# Nanobody variants against a RelE/ParE family toxin

The target is a type II toxin-antitoxin system RelE/ParE family toxin from Alphaproteobacteria.

Target sequence: MAKSRLEWREAARADLLAIVDYISDDNPDAALALLDDVEAKATQLVDNPKMYQAGRVAGTREMLVRKSYIVVYAEDARAVTILRVLHAAQMWPR

Starting nanobody, numbered sequentially rather than by an antibody scheme: QVQLVETGGGLVQPGGSLRLSCTASGFTINDYSMTWYRQAPGKQRELVAVIARGGGFKNYTDSVRGRFTISRDNTKNMVYLQMNSLKPEDTAVYYCNVRKAGSWGQGTQVTVSS

Backbone model:
């Protein structure tokens, strides 16, 4: 059995909704395609949680999705936790 | 060949409830995320809710959070929107969308008036 849990922090849920909403104004199908891609890649992390390099913040890793989006996540023995979903040009953590 | 059909709309009083259904045909919804949108007269279509293909991720626009619940039943090839505590500002035509469909359906009218 792979690691048992994929979890989404509330900030990450809000981030993804905002991105989907923004794209949906002009291209609903592209918004859904991004949602599907993010979800699929996040689910794959459960099986291979150290696949991506360490992120800007200690204890995190960053997964690039498409050329523009970064999924910030943490992993431990119990779970992979999605912390943020950011546009690559976005200032984070600051 | 690929179609989404929205049903379950109607006229309700403020505070009432409706359950919308989105029935897919010509494909199976198992591998697709799904959104509900709505469009009020004279306004742009707006996002209401999203649900990931596995059902583990759901989210809602702020104006409906806590009142609406999106769900899916892959065995029936259906997606639902449970709408509680309805308000006049929820009056709109509601549409479901999935990337496979390629076009909007006719939608289902929800009218909330006293």
């Amino acid at each position: 059995m792979a690691k048992s849990r994929l979890e989404w922090r509330e900030a990450a849920r809000a981030d993804l909704l905002a991105i989907v909403d923004y794209i949906s104004d002009d291209n609903p199908d592209a918004a859904l395609a991004l949602l599907d891609d993010v979800e699929a890649k996040a689910t794959q992390l459960v099986d291979n949680p150290k696949m991506y390099q360490a992120g800007r913040v200690a204890g995190t890793r960053e997964m690039l999705v498409r050329k523009s989006y970064i999924v910030v996540y943490a992993e431990d023995a119990r779970a992979v936790t999605i912390l943020r979903v950011l546009h690559a040009a976005q200032m984070w953590p600051r | 060949q690929v179609q989404l059909v929205e049903t379950g709309g109607g006229l309700v009083q403020p505070g009432g409830s409706l359950r919308l259904s989105c029935t897919a045909s010509g494909f199976t919804i198992n591998d697709y995320s799904m959104t509900w949108y709505r469009q009020a007269p004279g306004k742009q279509r707006e996002l209401v809710a999203v649900i990931a293909r596995g059902g583990g991720f759901k989210n809602y626009t702020d104006s409906v959070r806590g009142r609406f619940t999106i769900s899916r039943d892959n065995t029936k090839n259906m997606v639902y929107l449970q709408m509680n505590s309805l308000k006049p500002e929820d009056t709109a035509v509601y549409y479901c969308n999935v990337r496979k469909a390629g076009s909007w359906g006719q939608g289902t009218q929800v009218t909330v008036s006293s």

All structures and effects on binding below are computed predictions, not measurements.

## The binder's loops around target Asp36

Variant Y32W/A52P/R99K — predicted effect: unfavorable for binding. In the starting design, the first baseline, binder Arg99 in CDR3 forms a salt bridge with target Asp36 and rests on target Ala33. Binder Ala52 in CDR2 lies against target Glu39, while Tyr32 in CDR1 only grazes target Asp36. The variant cannot be placed reliably on the target, so the loss cannot be traced to any one swap.

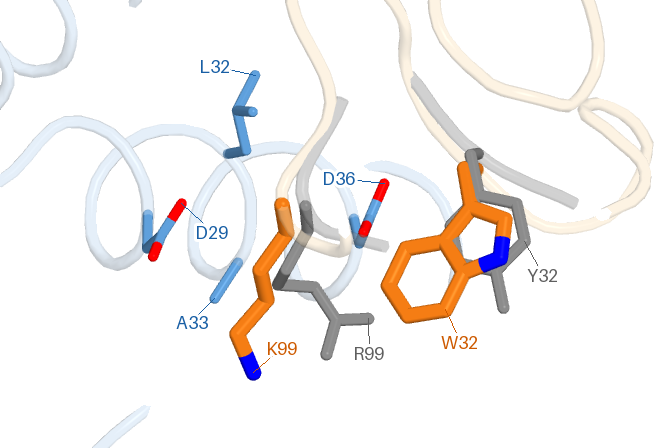
R99K and Y32W near target Asp29, Leu32, Ala33 and Asp36, with old side chains in gray, new ones in orange and target residues in blue. Only one of the repeated predictions is pictured each time, with dashes for its possible hydrogen bonds; the description keeps to bonds found in a majority of the models.

With G56P/N59Q/R99L introduced, the predicted affinity falls. Leucine cannot keep the salt bridge from binder Arg99 to target Asp36. Glutamine lengthens binder Asn59, which hydrogen-bonds to the backbone of target Arg13 and touches target Leu17, and proline restricts CDR2 at Gly56. Any of these could matter, but no dependable bound structure emerges.

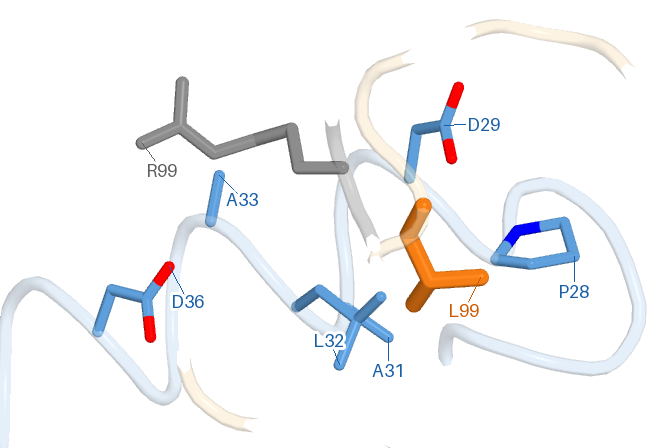
R99L, with the variant laid onto the baseline's pose, near target Leu32, Ala33 and Asp36.

The short version for S33R: binding is predicted to be worse. Binder Ser33 in CDR1 sits against target Leu35 and hydrogen-bonds to target Asp36 through both backbone and side chain. Arginine might seem a good partner for that acid, yet the variant's placement is uncertain. The site probably has too little room for it.

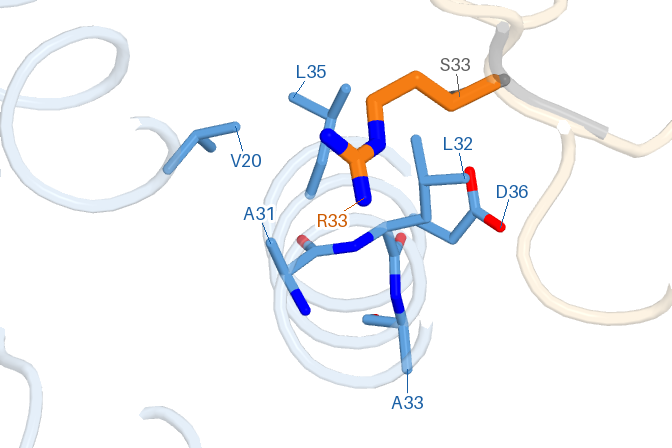
S33R, overlaid on the baseline's pose, among target Leu32, Leu35 and Asp36.

## CDR2 and its neighbors along the target's acidic helix

When introduced into this binder, M34A/R53G greatly improves predicted binding. Binder Arg53 in CDR2 gives up a salt bridge with target Glu39 and a hydrogen bond to the backbone of target Asp36, and Gly53 bonds to that aspartate through its own backbone. Binder Ser33 gains packing and a hydrogen bond with target Leu32, and binder Val50 meets target Leu35. Binder residue 34 only skims target Leu32, before and after. Shedding bulk may let the loops settle closer to the helix, though neither swap is tested alone. Both enter the new baseline.

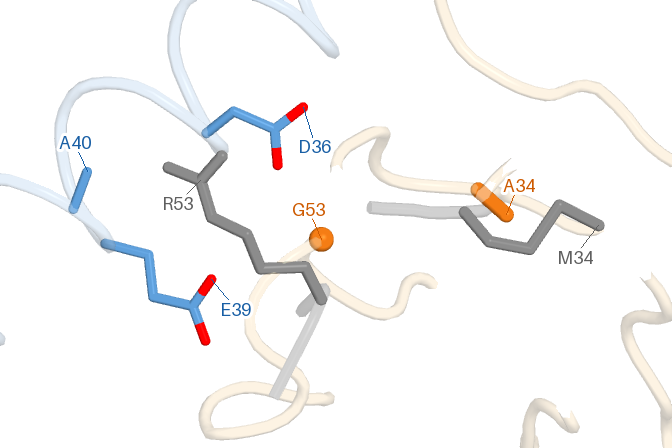
R53G and M34A, shown with target Asp36, Glu39 and Ala40.

Variant D31P/G53K/K100Y — predicted effect: strongly unfavorable for binding. Binder Lys53 loses glycine's backbone bond to target Asp36 and forms no salt bridge with target Glu39. Tyr100 in CDR3 loses the backbone bond to target Asp29, while Pro31 in CDR1 stays peripheral. Binder Ser33 and Ala52 also release target Leu32 and Leu35, respectively, suggesting a looser fit along the helix.

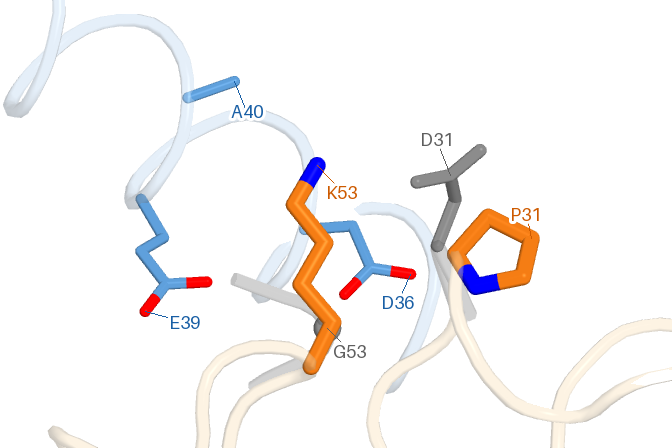
G53K and D31P beside target Asp36, Glu39 and Ala40.

With N30S/G53R/G54L introduced, the computed affinity falls sharply. The restored binder Arg53 makes a backbone bond to target Glu39 instead of Asp36. Binder Leu54 keeps its backbone bond to that glutamate and adds packing, and binder residue 30 remains off the interface. Binder Thr35 reaches target Leu32, but the backbone bonds from binder Phe57 to target Glu39 and binder Lys100 to target Asp29 disappear. The returning arginine is a plausible cause, though it is not isolated.

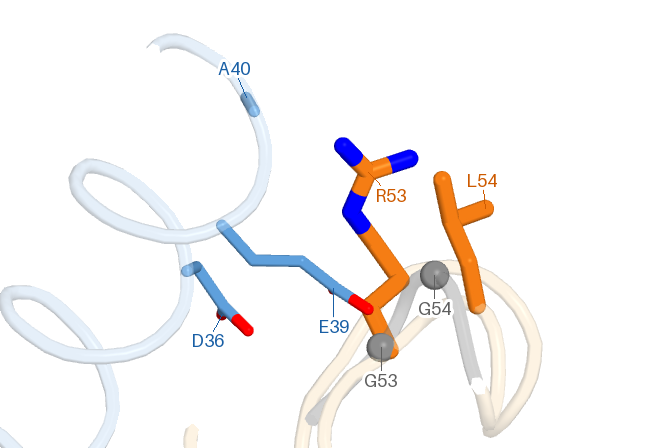
G53R and G54L facing target Asp36, Glu39 and Ala40.

The short version for G54T/K58Y/R99T: little change in binding is expected. Binder Thr54 adds a side-chain hydrogen bond and packing at target Glu39, and binder Tyr58 retains the backbone bond to target Arg13. Binder Thr99 replaces the salt bridge to target Asp36 with a hydrogen bond, while binder Ser33 loses hold of target Leu32. Gains and losses may cancel, and the salt bridge appears dispensable in this combination. The baseline stays as it is.

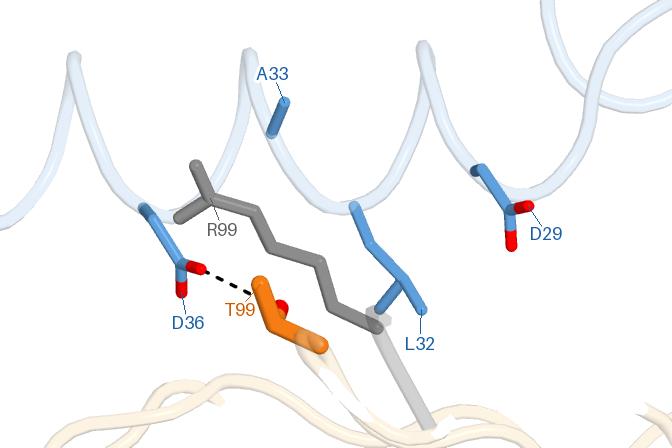
R99T near target Asp29, Leu32, Ala33 and Asp36.

Introduced on its own, G53H severely impairs modelled binding. Binder His53 merely brushes target Asp36 and Glu39, and glycine's backbone bond is gone. Binder Ser33 and Ala52 lose the same leucine contacts as in the lysine variant. This isolated swap suggests that a side chain at binder position 53 disturbs how the loop seats on the helix.

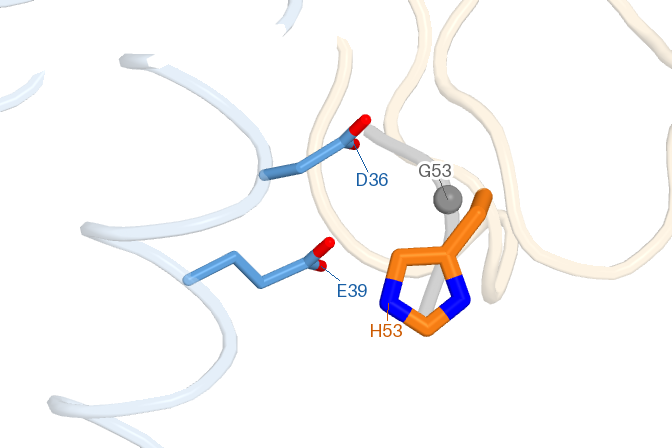
G53H next to target Asp36 and Glu39.

Variant S33D/K58P/N59K — predicted effect: strongly unfavorable for binding. No reliable complex emerges, so the explanation rests on the old contacts. Binder Asp33 would put a negative charge beside target Asp36. Proline could distort the backbone through which binder Lys58 bonds to target Arg13, and lysine may not reproduce binder Asn59's bond to that same residue.

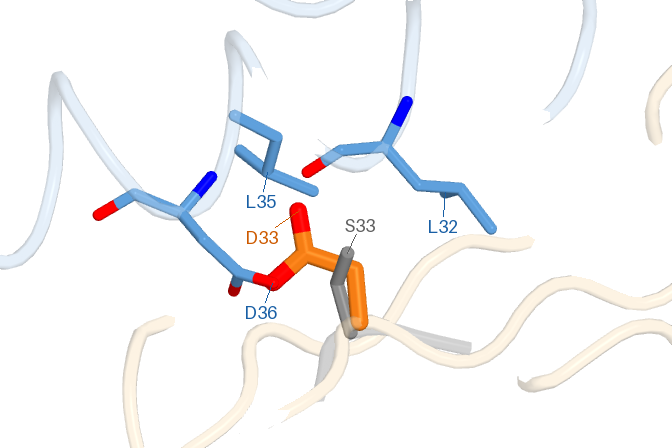
S33D, superimposed on the baseline's pose, with target Leu32, Leu35 and Asp36.

With G54L/K58I/K100N introduced, the predicted affinity rises. These binder positions keep their backbone bonds to target Glu39, Arg13 and Asp29, respectively. Binder Leu54 also lies against target Glu39, whose side chain offers nonpolar carbons below its charged tip, while binder Val50 slips off target Leu35. The added packing may help, but leucine cannot take sole credit, and it also appears in the earlier losing variant with binder Arg53. All three swaps join the baseline.

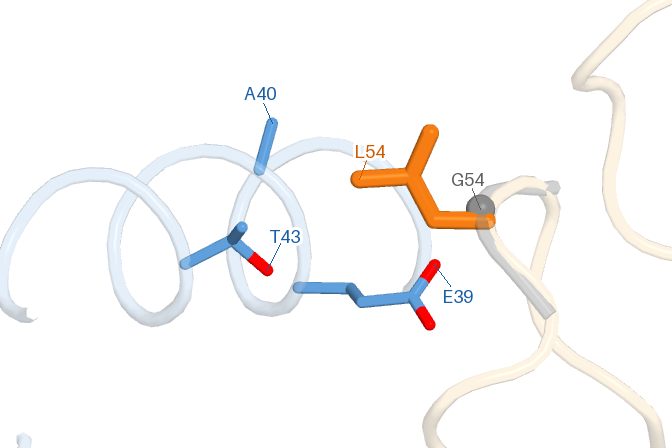
G54L alongside target Glu39, Ala40 and Thr43.

The short version for L54I: much worse predicted binding. Binder Ile54 loses leucine's backbone bond and close packing at target Glu39. Binder Gly53 also loses its bond to target Asp36, and binder Ser33 its bond to target Leu32. New packing by binder Phe57 and Arg99 does not compensate. Shape seems to matter more than hydrophobicity here, although branching near the backbone cannot be the whole reason, since the smaller threonine is tolerated in an earlier combination.

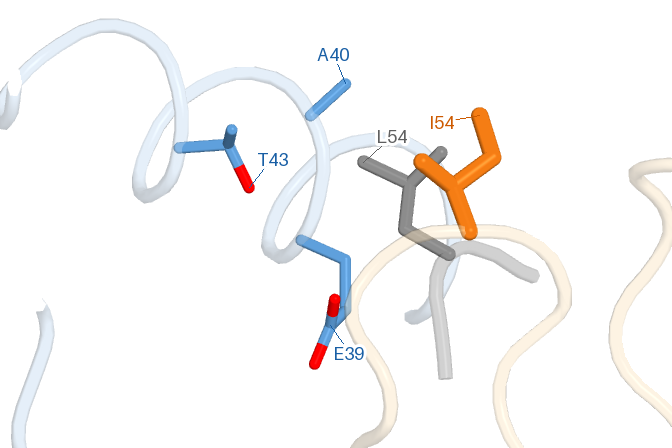
L54I with target Glu39, Ala40 and Thr43.

When introduced into the baseline, T35S/G53N/L54I greatly weakens predicted binding. Binder Asn53 makes no lasting contact, where glycine bonds to target Asp36 and Glu39. Binder Ile54 still leans on the glutamate but lacks the backbone bond, and binder residue 35 remains marginal to target Leu32. The lost CDR2 hydrogen bonds are the likeliest explanation.

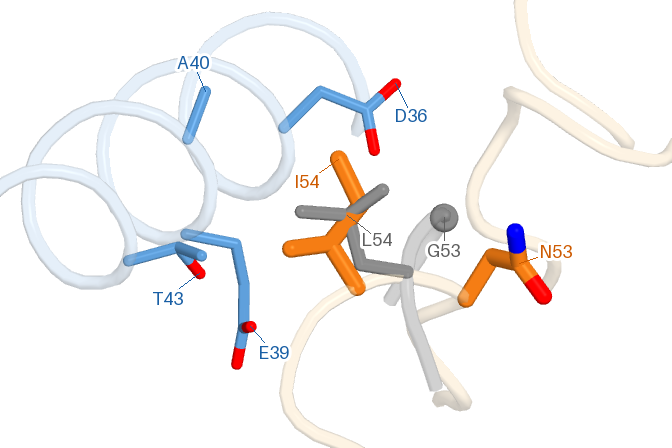
L54I and G53N near target Asp36, Glu39, Ala40 and Thr43.

## The target's strand edge and neighboring helical surfaces

Variant G56P/V98L — predicted effect: strongly unfavorable for binding. Binder Pro56 reaches Leu6 on the target's strand but loses glycine's backbone bond to target Glu39, as would be expected of a residue with no amide hydrogen. Binder Ser33, Ala52 and Gly53 lose helix contacts as well, while Leu98 in CDR3 hardly engages the target. Proline is the likelier cause, although both variants containing it carry other swaps.

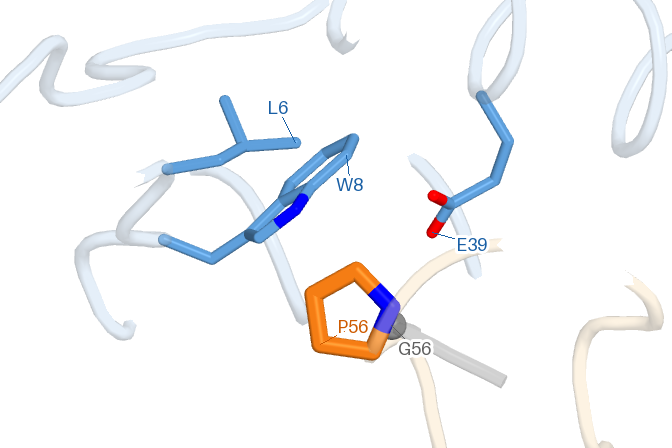
G56P beside target Leu6, Trp8 and Glu39.

With S33N/I58D introduced, the modelled affinity drops steeply, and the binder's position becomes uncertain. In the baseline, binder Ser33 fits among target Leu32, Leu35 and Asp36, where even asparagine may be too large. Binder Ile58 bonds to target Arg13 through its backbone, so an aspartate there is not assured of a salt bridge. The two effects cannot be separated.

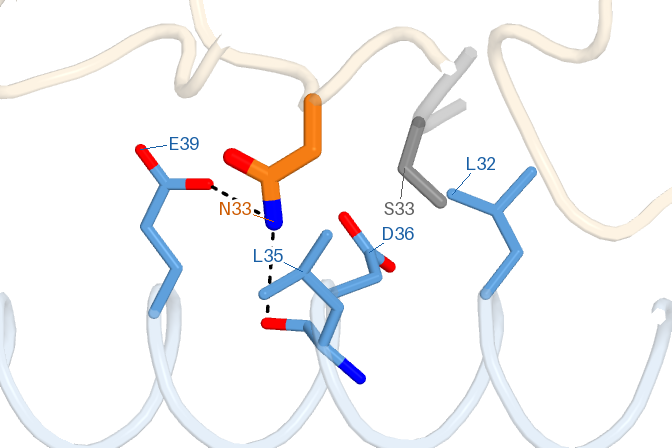
S33N among target Leu32, Leu35, Asp36 and Glu39.

The short version for D31Y/I58Q/N97F: predicted binding is about the same. Phe97 in CDR3 covers target Pro28, Asp29 and Leu32, a patch that asparagine scarcely reaches. Binder Gln58 keeps the backbone bond to target Arg13, and binder Tyr31 stays at the rim. Binder Ser33 loses its packing against target Leu35, which may offset the extra contact. These swaps are not carried forward.

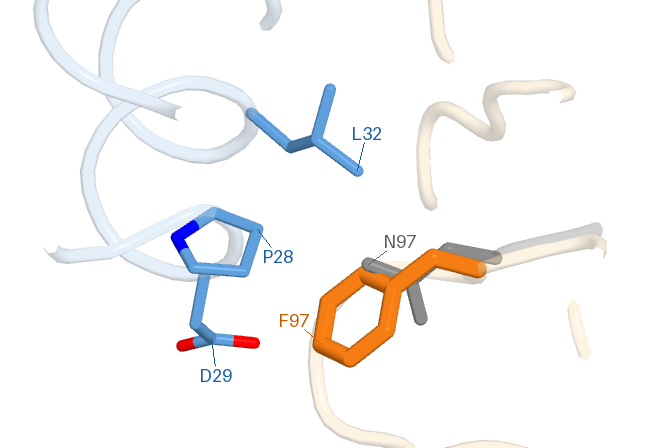
N97F near target Pro28, Asp29 and Leu32.

When introduced into this binder, D31L/L54F/I58M is predicted to impair binding greatly. Binder Phe54 keeps the backbone bond to target Glu39 but not leucine's packing. Binder Met58 loses the bond to target Arg13, and binder Leu31 remains peripheral. Backbone bonds from binder Gly53 to target Asp36 and binder Phe57 to target Glu39 also vanish, suggesting that much of CDR2 fits less well.

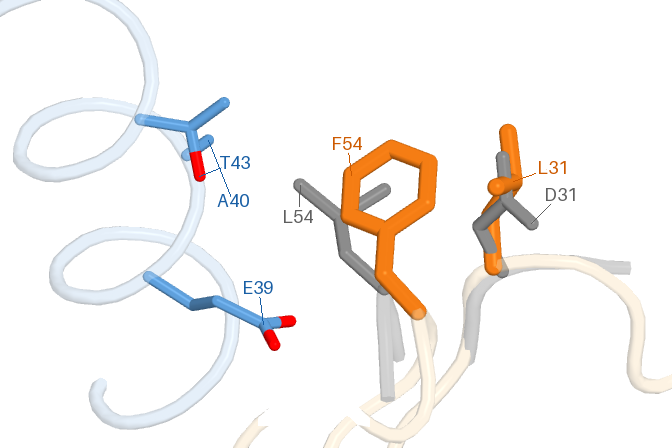
L54F and D31L, shown with target Glu39, Ala40 and Thr43.

Variant G56T — predicted effect: favorable for binding. Binder Thr56 preserves glycine's backbone bond to target Glu39 and adds a side-chain hydrogen bond to it. It also nestles against target Leu6 and Glu39 and gains a backbone bond to target Trp8. With both a hydroxyl and a methyl group, threonine appears to suit this junction of an acidic helix and nonpolar strand residues. The variant becomes the baseline.

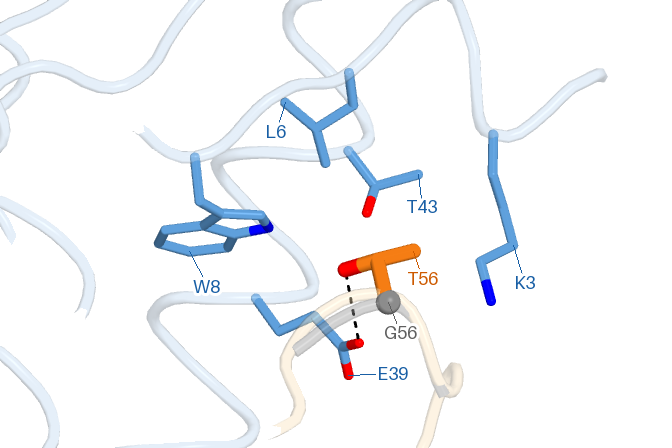
G56T with target Lys3, Leu6, Trp8, Glu39 and Thr43.

With L54S/T56G/R99K introduced, the predicted affinity falls a long way. Binder Ser54 and Gly56 keep only glancing contact with target Glu39, giving up their hydrogen bonds and the packing against target Thr43 and Leu6. Binder Gly53 loses its bond to the glutamate too. Binder Lys99 retains arginine's packing and salt bridge to target Asp36, so the CDR2 swaps are the more probable cause.

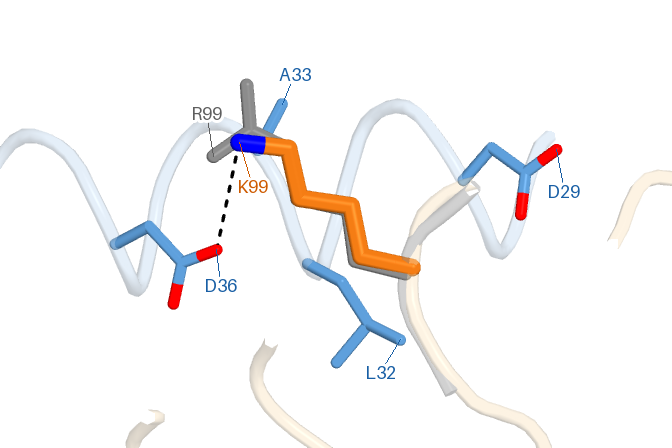
R99K facing target Asp29, Leu32, Ala33 and Asp36.

The short version for V50P: no real change in binding is predicted. At the start of CDR2, binder Val50 lies just within reach of target Leu17 and Leu35, whereas proline sits against the former. Binder Leu47, Asn97 and Arg99 gain contact with target Val20, Leu32 and Asp36, respectively. The contacts do not explain why this brings no benefit, and the baseline keeps valine.

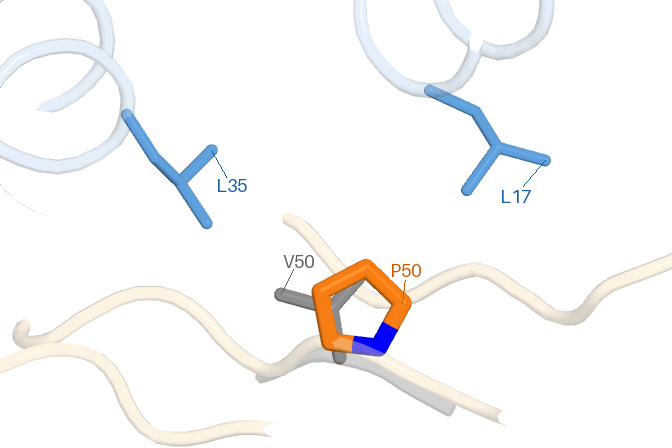
V50P near target Leu17 and Leu35.

## The whole interface

The best design carries M34A/R53G/G54L/G56T/K58I/K100N. It is predicted to bind far better than the starting nanobody, and its interface is modelled with confidence.

Final sequence: QVQLVETGGGLVQPGGSLRLSCTASGFTINDYSATWYRQAPGKQRELVAVIAGLGTFINYTDSVRGRFTISRDNTKNMVYLQMNSLKPEDTAVYYCNVRNAGSWGQGTQVTVSS

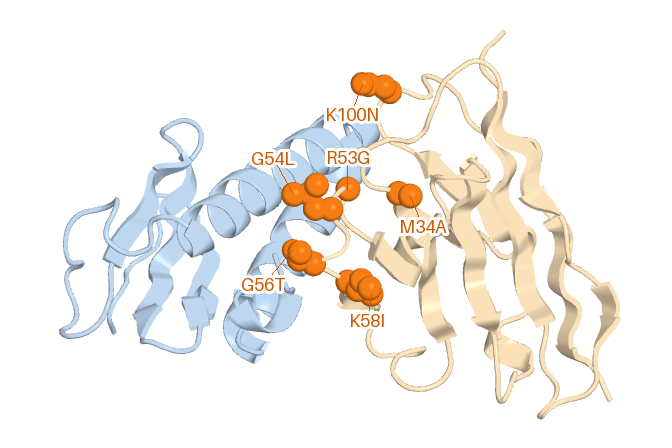
The whole final complex, with the target in pale blue, the binder in pale orange and side chains that differ from the start as orange spheres.

The predictions favor a CDR2 that presents its backbone to the target's acidic helix, with binder residues 53 through 57 hydrogen-bonding to target Glu39. Within that loop they prefer glycine at 53, leucine at 54 to lie against target Glu39 and Thr43, and threonine at 56 to link the glutamate with target Leu6 and Trp8. In CDR1, they favor the small, polar Ser33 among target Leu32, Leu35 and Asp36.

Around this core, the binder's aromatic Phe57 rests against target Trp8, Arg13, Leu16 and Leu35, and framework residues Tyr37, Leu47 and Trp104 meet target Ser24, Asp21 and Pro28. These positions are never varied, so their preferences are untested. Binder Asn59 bonds to the backbone of target Arg13 and is replaced only in losing combinations. Binder positions 58 and 100 bond through their backbones and accept some changes, as does Arg99, the salt-bridge partner of target Asp36.

The predictions argue against larger residues at binder positions 33 and 53, even positive ones that seem to complement the target's acids, and against isoleucine at 54. On the weaker evidence of combined swaps, they also disfavor phenylalanine or serine at 54 and proline at 56 or 58. Added contact is not enough by itself: the favored designs keep the CDR2 backbone bonded to the helix and Ser33 seated beside it.